Client: The target is a ClbS/DfsB family four-helix bundle protein from Heimdallarchaeum.

Target sequence: MTKEKIEPAEHINKFEKTTEIVLDLSEDFSLSNGWGKKELIAHLLVWDIEILRIVKDVFEGKEVVWSEEYSGSKLDEWNDKQLEQYKEKSLNEVVDMFKEKREELIKNYKLLIEKNLEGKAADLFGLWKHDLHHIKKVKGESFNI

Starting minibinder: ESERERKKRLLRRIFFYIFFNGDDDINEEIDEIFKEFESLPDDELEEYLKEVMEYFYNEGLLDDEFDLRNV

The predicted pose of the binder on its target:
Amino acid sequence: MTKEKIEPAEHINKFEKTTEIVLDLSEDFSLSNGWGKKELIAHLLVWDIEILRIVKDVFEGKEVVWSEEYSGSKLDEWNDKQLEQYKEKSLNEVVDMFKEKREELIKNYKLLIEKNLEGKAADLFGLWKHDLHHIKKVKGESFNI
Amino acid sequence: ESERERKKRLLRRIFFYIFFNGDDDINEEIDEIFKEFESLPDDELEEYLKEVMEYFYNEGLLDDEFDLRNV
Repeated sequence: MTKEKIEPAEHINKFEKTTEIVLDLSEDFSLSNGWGKKELIAHLLVWDIEILRIVKDVFEGKEVVWSEEYSGSKLDEWNDKQLEQYKEKSLNEVVDMFKEKREELIKNYKLLIEKNLEGKAADLFGLWKHDLHHIKKVKGESFNI
Repeated sequence: ESERERKKRLLRRIFFYIFFNGDDDINEEIDEIFKEFESLPDDELEEYLKEVMEYFYNEGLLDDEFDLRNV
């Protein structure tokens, strides 16, 4: 079957859908890596913050540059290190931080389109797939949007 | 910026494209590719990257969406 290009606006629509699903997840799960809802949302928040940093670089006329700090085998260690800052926070605190940052990121994705910068930032629009990956670990691998 | 650094950035973009498709099992293969890239002289990098991209296309991990983003 011919593969379709997903337009930037459709990427944003999917991201709004995965955001809603993540927030509605049951609080009663525990994943095989020991994560409950707090850890899952904190992990998504970590990447929202990182992607927003790169998006802001694009608004400043800079190229999309992925940090060497999480390159290759460093990724798992970096993820674990970033989660430590949320260890003592409550689920509600992490959820509130996630909502605020996710809203800011979605606003900036829309602004990239408005300013005709979506091409320069094309790599970044797929972040909803990362949400979906983790949603599937909770809801089952057949879950889709 | 040197040609080596530009090609290294392309390699990292490939890895994060695959990451967003949710393939957590690729990390060790990525490390081997990165190490091999770093071991090669500058004049072999272009062909090496073509081989890496072809491999991932054949595995279904890269696709036309990746190429269209680079327009």

Consultant: Every structure here, and every gain, loss or tie, is a computational estimate rather than a measurement.

Client: What does F16L/D63L do to the binder?

Consultant: It scores below the starting design. Originally, F16 in helix 1 rests against the target's W47, W66 and Y70, while the loop residue D63 forms a salt bridge with target K3. The variant has no reliably modelled placement. Losing the aromatic ring or the charge could matter, but the effects cannot be separated.

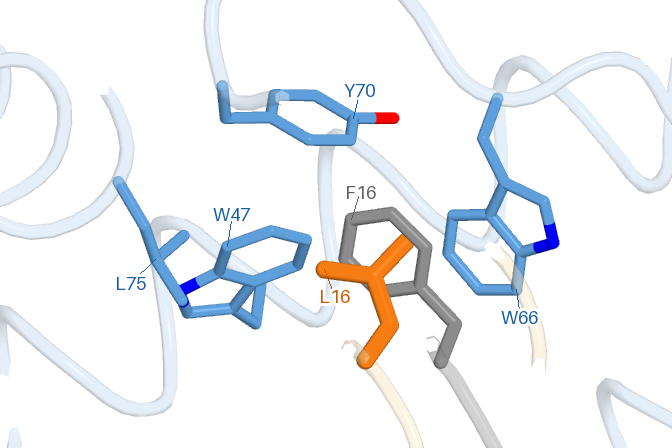
F16L beside target W47, W66 and Y70, with the old side chain gray, the new one orange and target residues blue. The close-ups each come from a single predicted structure, whose polar contacts are dashed; the text follows the consensus of the predictions, so the two can differ.

Client: And I30L, in helix 2?

Consultant: It scores level with the start, which remains the best design so far. Isoleucine touches target G72, whereas leucine makes no consistent contact, suggesting that this touch contributes little.

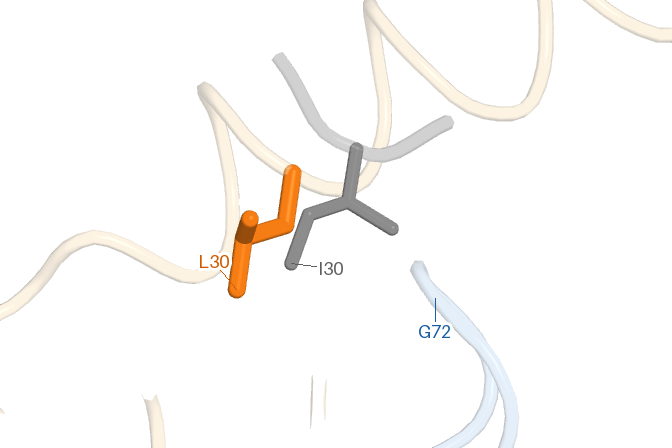
I30L near target G72.

Client: What about F19Y, in helix 1?

Consultant: It is predicted to bind much more tightly and becomes the best design so far. Phenylalanine lies against target W47, L75 and H130; tyrosine keeps only L75. The binder shifts, however: its R9 and R13 reach target V65 and V64, and its R12 hydrogen-bonds to the backbone of target W66. The added hydroxyl may favor this new seating, since the ring's own contacts do not explain the gain.

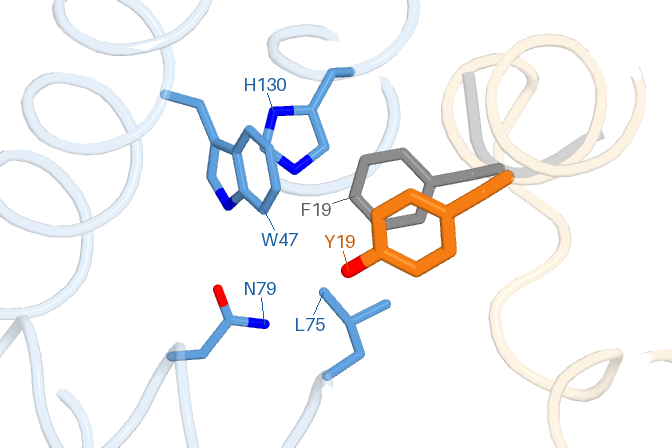
F19Y among target W47, L75, N79 and H130.

Client: How does F20E fare on that background?

Consultant: It is far inferior by the score. F20, in helix 1, nestles among target W47, W66, L127 and H130. Glutamate instead meets G126 and K129, and the binder's R13 loses several contacts. A charged group probably suits this largely hydrophobic patch poorly.

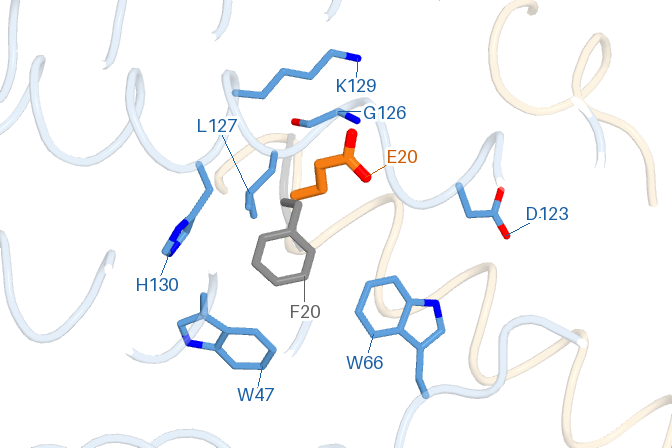
F20E with target W47, W66, G126, L127, K129 and H130.

Client: And K8V, earlier in the same helix?

Consultant: That scores far below the best design so far. Lysine only grazes target E68, yet with valine the complex has no dependable predicted arrangement. So faint a contact hardly explains the drop. Lost charge, or valine's poor fit to helices, may contribute.

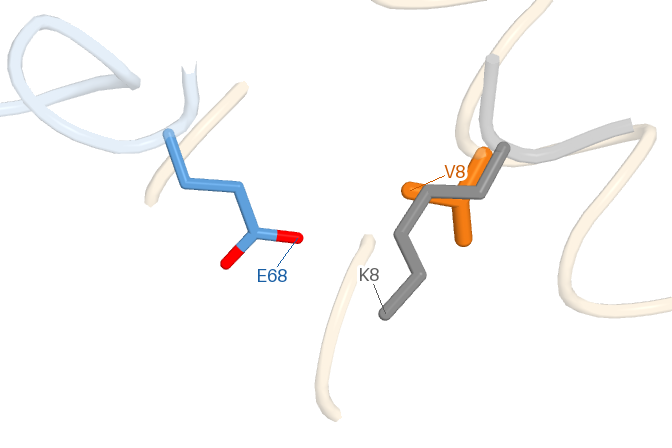
K8V near target E68.

Client: What happens with R12L?

Consultant: It scores above the best design so far and is carried forward. Arginine in helix 1 makes a salt bridge with target E68 and a hydrogen bond to the W66 backbone. Leucine gives up both but still leans on W66, while the binder's K8 gains contact with E68, and its F15 with target S71 and G72. Nonpolar contact and a closer fit nearby apparently outweigh the polar bonds.

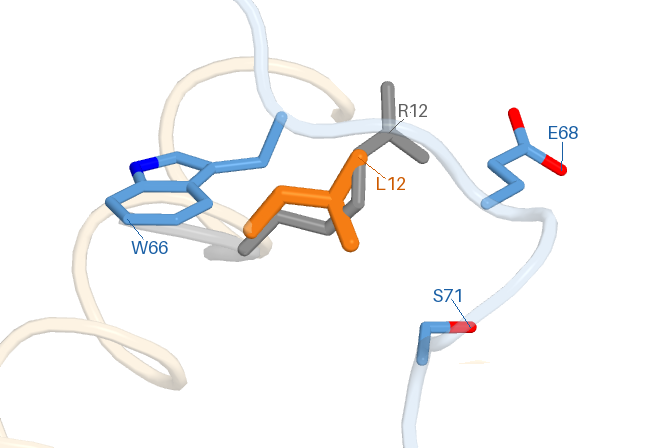
R12L beside target W66, E68 and S71.

Client: What does R9N do?

Consultant: The score is essentially unchanged, so it is not kept. This helix 1 position trades a salt bridge with target E63 for hydrogen bonds to the backbone of target V64 and W66, still touching V65. The two arrangements seem comparably useful.

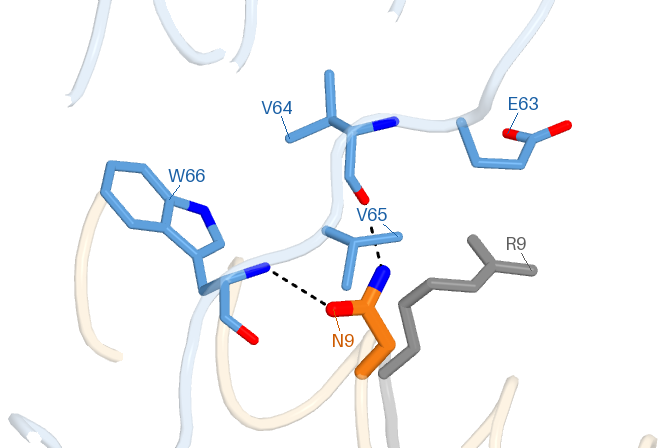
R9N along target E63, V64, V65 and W66.

Client: And the combination R9N/N27G?

Consultant: It also ties with the best design so far. Binder N9 makes the same exchange. In helix 2, N27 hydrogen-bonds to the backbone of target G72, whereas glycine bonds through its own backbone to that of S73. The asparagine at 27 looks dispensable in this setting.

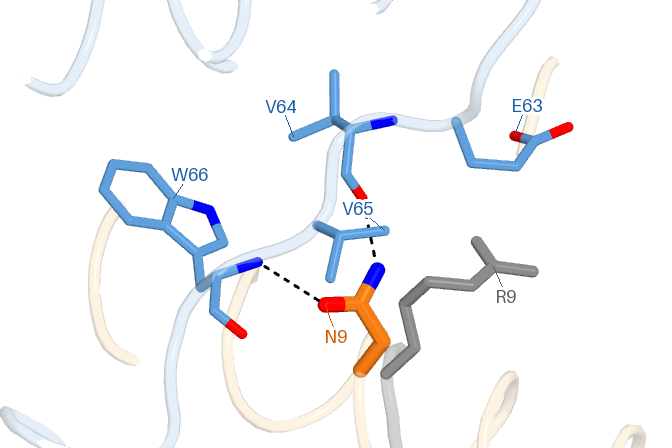
R9N, from R9N/N27G, with target E63, V64, V65 and W66.

Client: What about Y17H/N27G?

Consultant: This pair is predicted to bind more weakly. Y17, in helix 1, lies against target D123, and the smaller histidine has no stable partner. Glycine again swaps target G72 for S73. Because N27G is tolerated alongside R9N, suspicion falls on Y17H, although it is not tested alone.

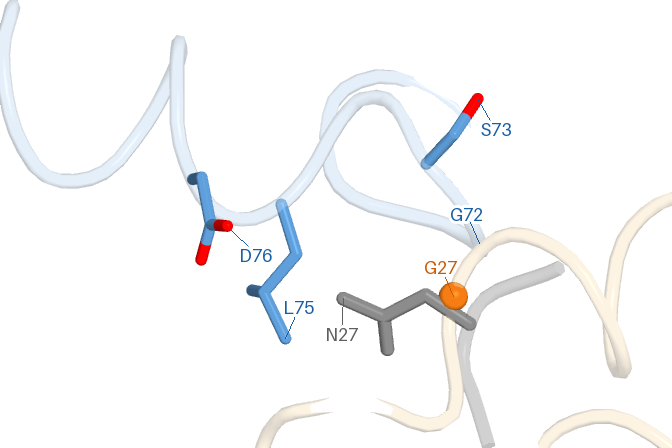
N27G near target G72, S73, L75 and D76.

Client: How does L12V/D63E compare?

Consultant: It scores below the best design so far. Valine still touches target W66, but the contacts that the binder's K8 and F15 gained with leucine disappear. Glutamate at 63 pairs with target K129 instead of K3. The shorter valine or the redirected loop residue could be responsible.

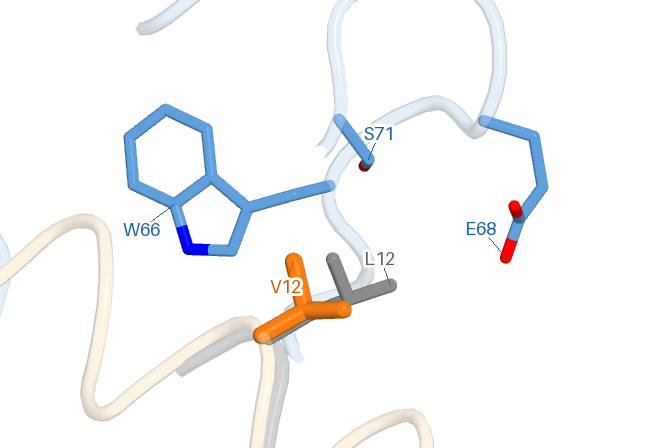
L12V beside target W66, E68 and S71.

Client: And D63N by itself?

Consultant: It is inferior by the score. Asparagine stays against target K3 but cannot form the salt bridge, and the binder's F15 and N27 lose interactions with target G72. Charge may matter here, though those distant changes make the cause uncertain.

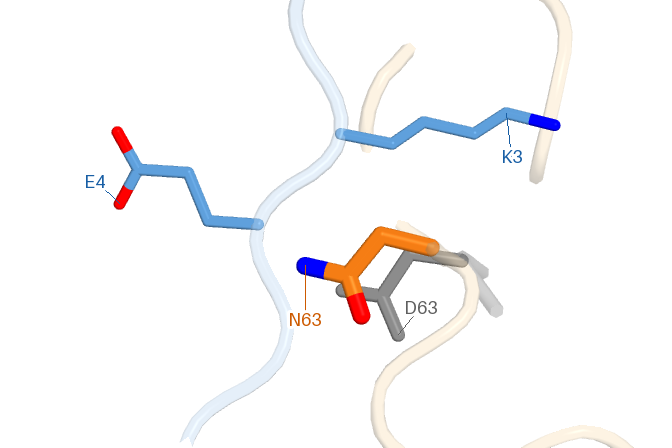
D63N near target K3 and E4.

Client: What comes of R13T?

Consultant: Predicted binding is weaker. From helix 1, arginine stretches across target V64 and W66, hydrogen-bonds to the K120 backbone and forms a salt bridge with D123. Threonine merely brushes W66 and D123, presumably lacking both the reach and the charge to link these parts of the target.

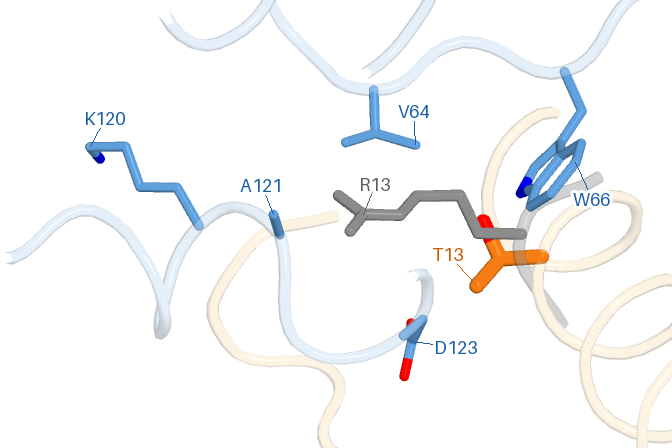
R13T with target V64, W66, K120 and D123.

Client: And N70L, in the binder's tail?

Consultant: It scores on a par with the best design so far and is left out. Contact moves from target G119 to A122 and D123, so extra hydrophobicity at this spot seems to offer little.

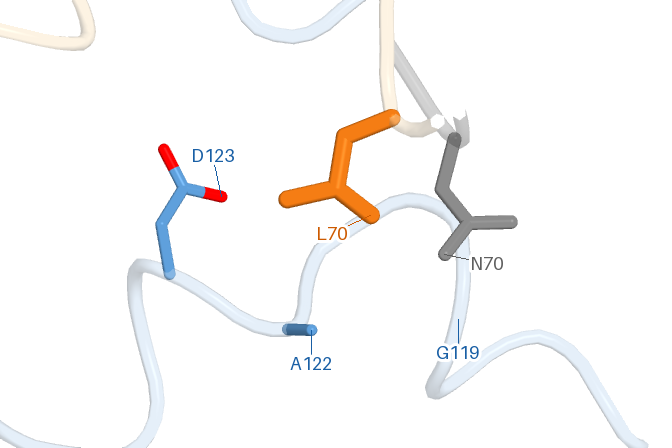
N70L near target G119, A122 and D123.

Client: What does I30V do?

Consultant: It makes no real difference to the score. Valine meets target G72, which isoleucine only skims in this design, but the binder's F15 and N27 lose interactions there. As with leucine, position 30 appears tolerant of aliphatic swaps.

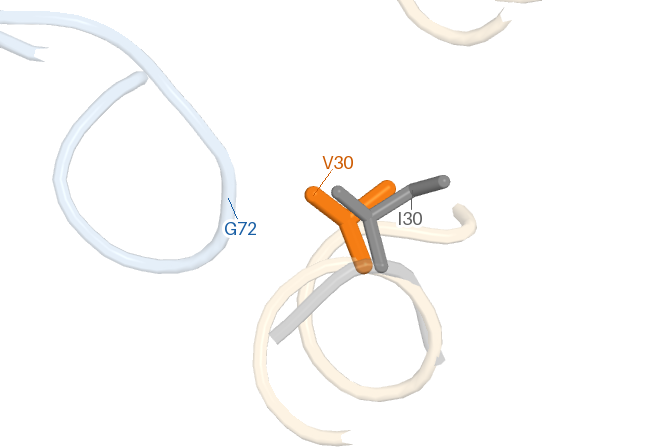
I30V beside target G72.

Client: What about F15Y, in helix 1?

Consultant: Predicted binding is about the same. Both rings sit against target S71 and G72, and tyrosine adds a hydrogen bond to the G72 backbone, while the binder's D23 loses one to target H133. A new hydrogen bond need not bring a net gain, and F15 stays.

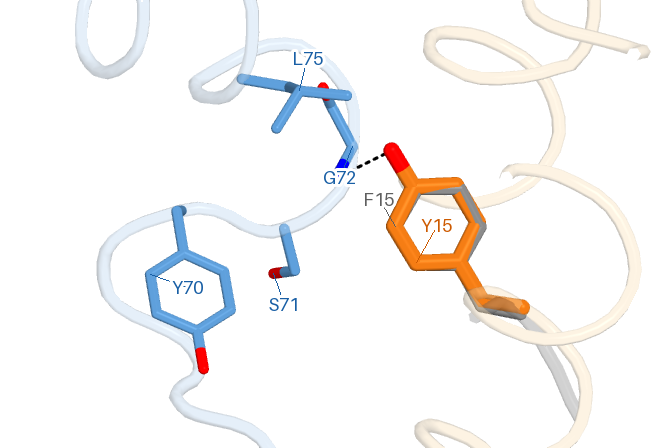
F15Y with target Y70, S71, G72 and L75.

Client: And E65W, in the binder's closing loop?

Consultant: It scores below the best design so far. Glutamate touches target K5 and hydrogen-bonds to H11 and the backbone of I6. Tryptophan abandons these for target D123. Its bulky ring probably cannot replace a carboxylate that accepts hydrogen bonds near the target's N-terminus.

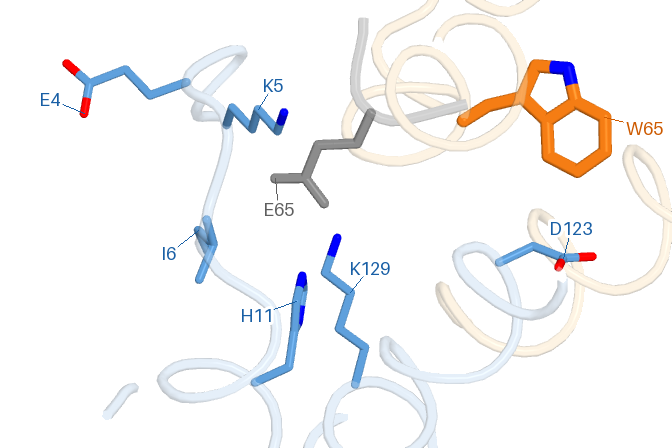
E65W with target K5, I6, H11 and D123.

Client: How does F16M fare?

Consultant: It is superior by the score and becomes the best design so far. Phenylalanine at this stage touches target W66 and Y70; methionine keeps both and also reaches W47. Binder L12 gains contact with target S67, E68 and S71. A long, flexible side chain plausibly fits between the aromatic rings more easily. The binder's D63 loses its salt bridge to target K3, so that bond is evidently not essential.

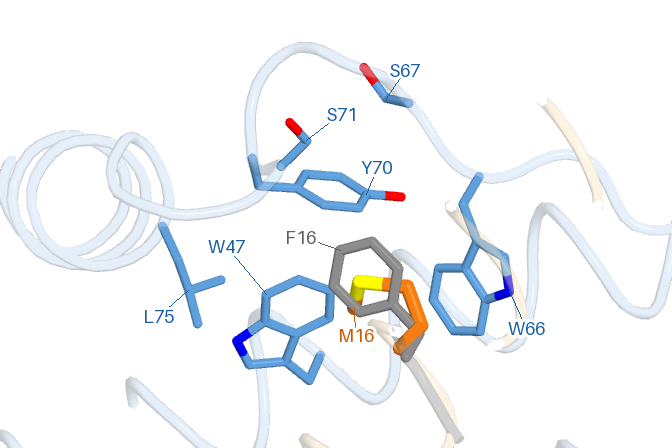
F16M among target W47, W66 and Y70.

Client: What about F20L?

Consultant: It scores even with the F16M design, so F20 stays. Leucine retains target W66, L127 and the backbone hydrogen bond with H130, but lets go of W47 and I51. Together with F20E, this suggests that hydrophobic character matters more than aromaticity here.

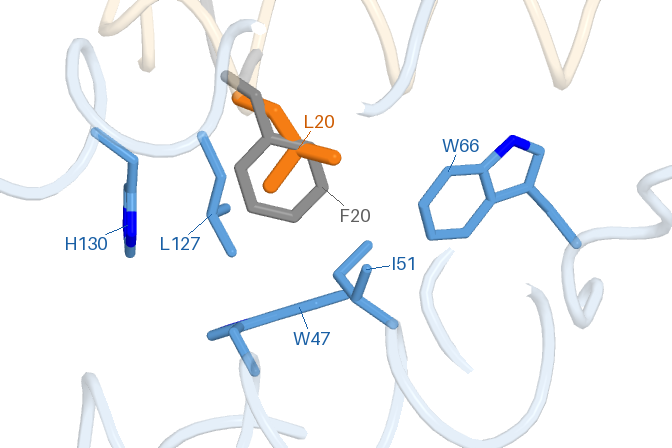
F20L among target W47, I51, W66, L127 and H130.

Client: And K8R/L68F?

Consultant: The pair is predicted to bind more tightly and is kept. Arginine preserves the salt bridge that lysine now makes with target E68. In the binder's closing loop, L68 has no lasting target contact and F68 just brushes target D123, while binder F66 gains contact with target A122. These modest changes do not clearly explain the improvement, and neither substitution can take the credit alone.

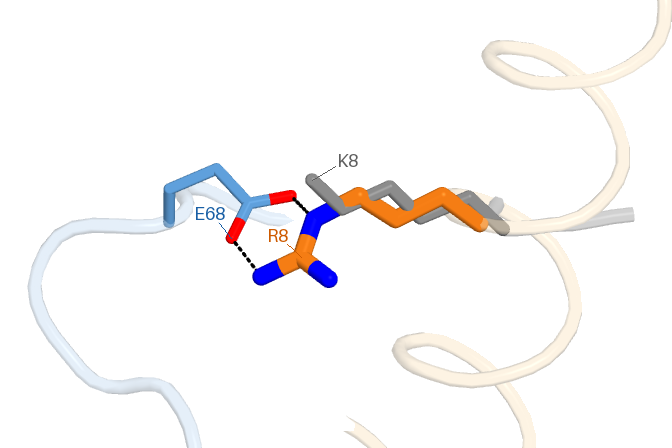
K8R beside target E68.

Client: Which design comes out best overall?

Consultant: The one carrying K8R/R12L/F16M/F19Y/L68F. It scores far above the start, and its interface is modelled with confidence.

Final sequence: ESERERKRRLLLRIFMYIYFNGDDDINEEIDEIFKEFESLPDDELEEYLKEVMEYFYNEGLLDDEFDFRNV

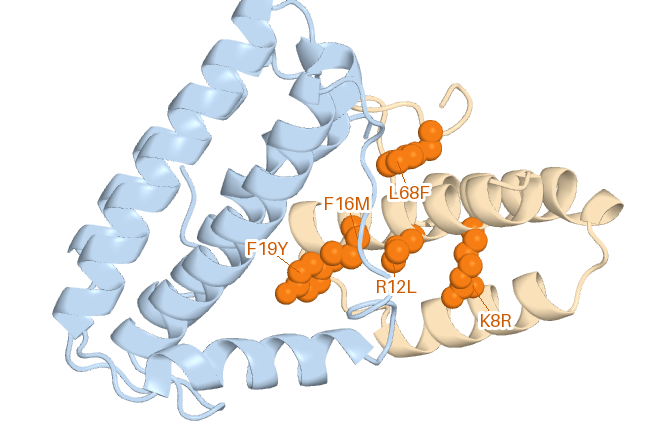
The final complex, with the target pale blue, the binder pale orange and side chains that differ from the start as orange spheres.

Client: So what does this target want from a binder?

Consultant: The predictions favor a helix that lays nonpolar side chains across the target's W47, W66, Y70, L75 and L127. On the binder, that means leucine at 12, flexible methionine at 16, and phenylalanine or leucine at 20. Tyrosine is favored at 19, where in the final model it touches target W47 and L75 and hydrogen-bonds to N79.

Around this core, the predictions favor long, positive side chains at binder positions 8 and 13, facing target E68 and D123, and glutamate at 65 for target I6 and H11. Aspartate at 63 and tyrosine at 17 look worth retaining, on less clear evidence, and phenylalanine at 68 is supported only together with R8. Binder positions 9, 15, 30 and 70 tolerate the substitutions tried.

The predictions argue most strongly against an acidic residue at 20 or valine at 8, and also against shortening R13 to threonine or replacing E65 with a bulky aromatic.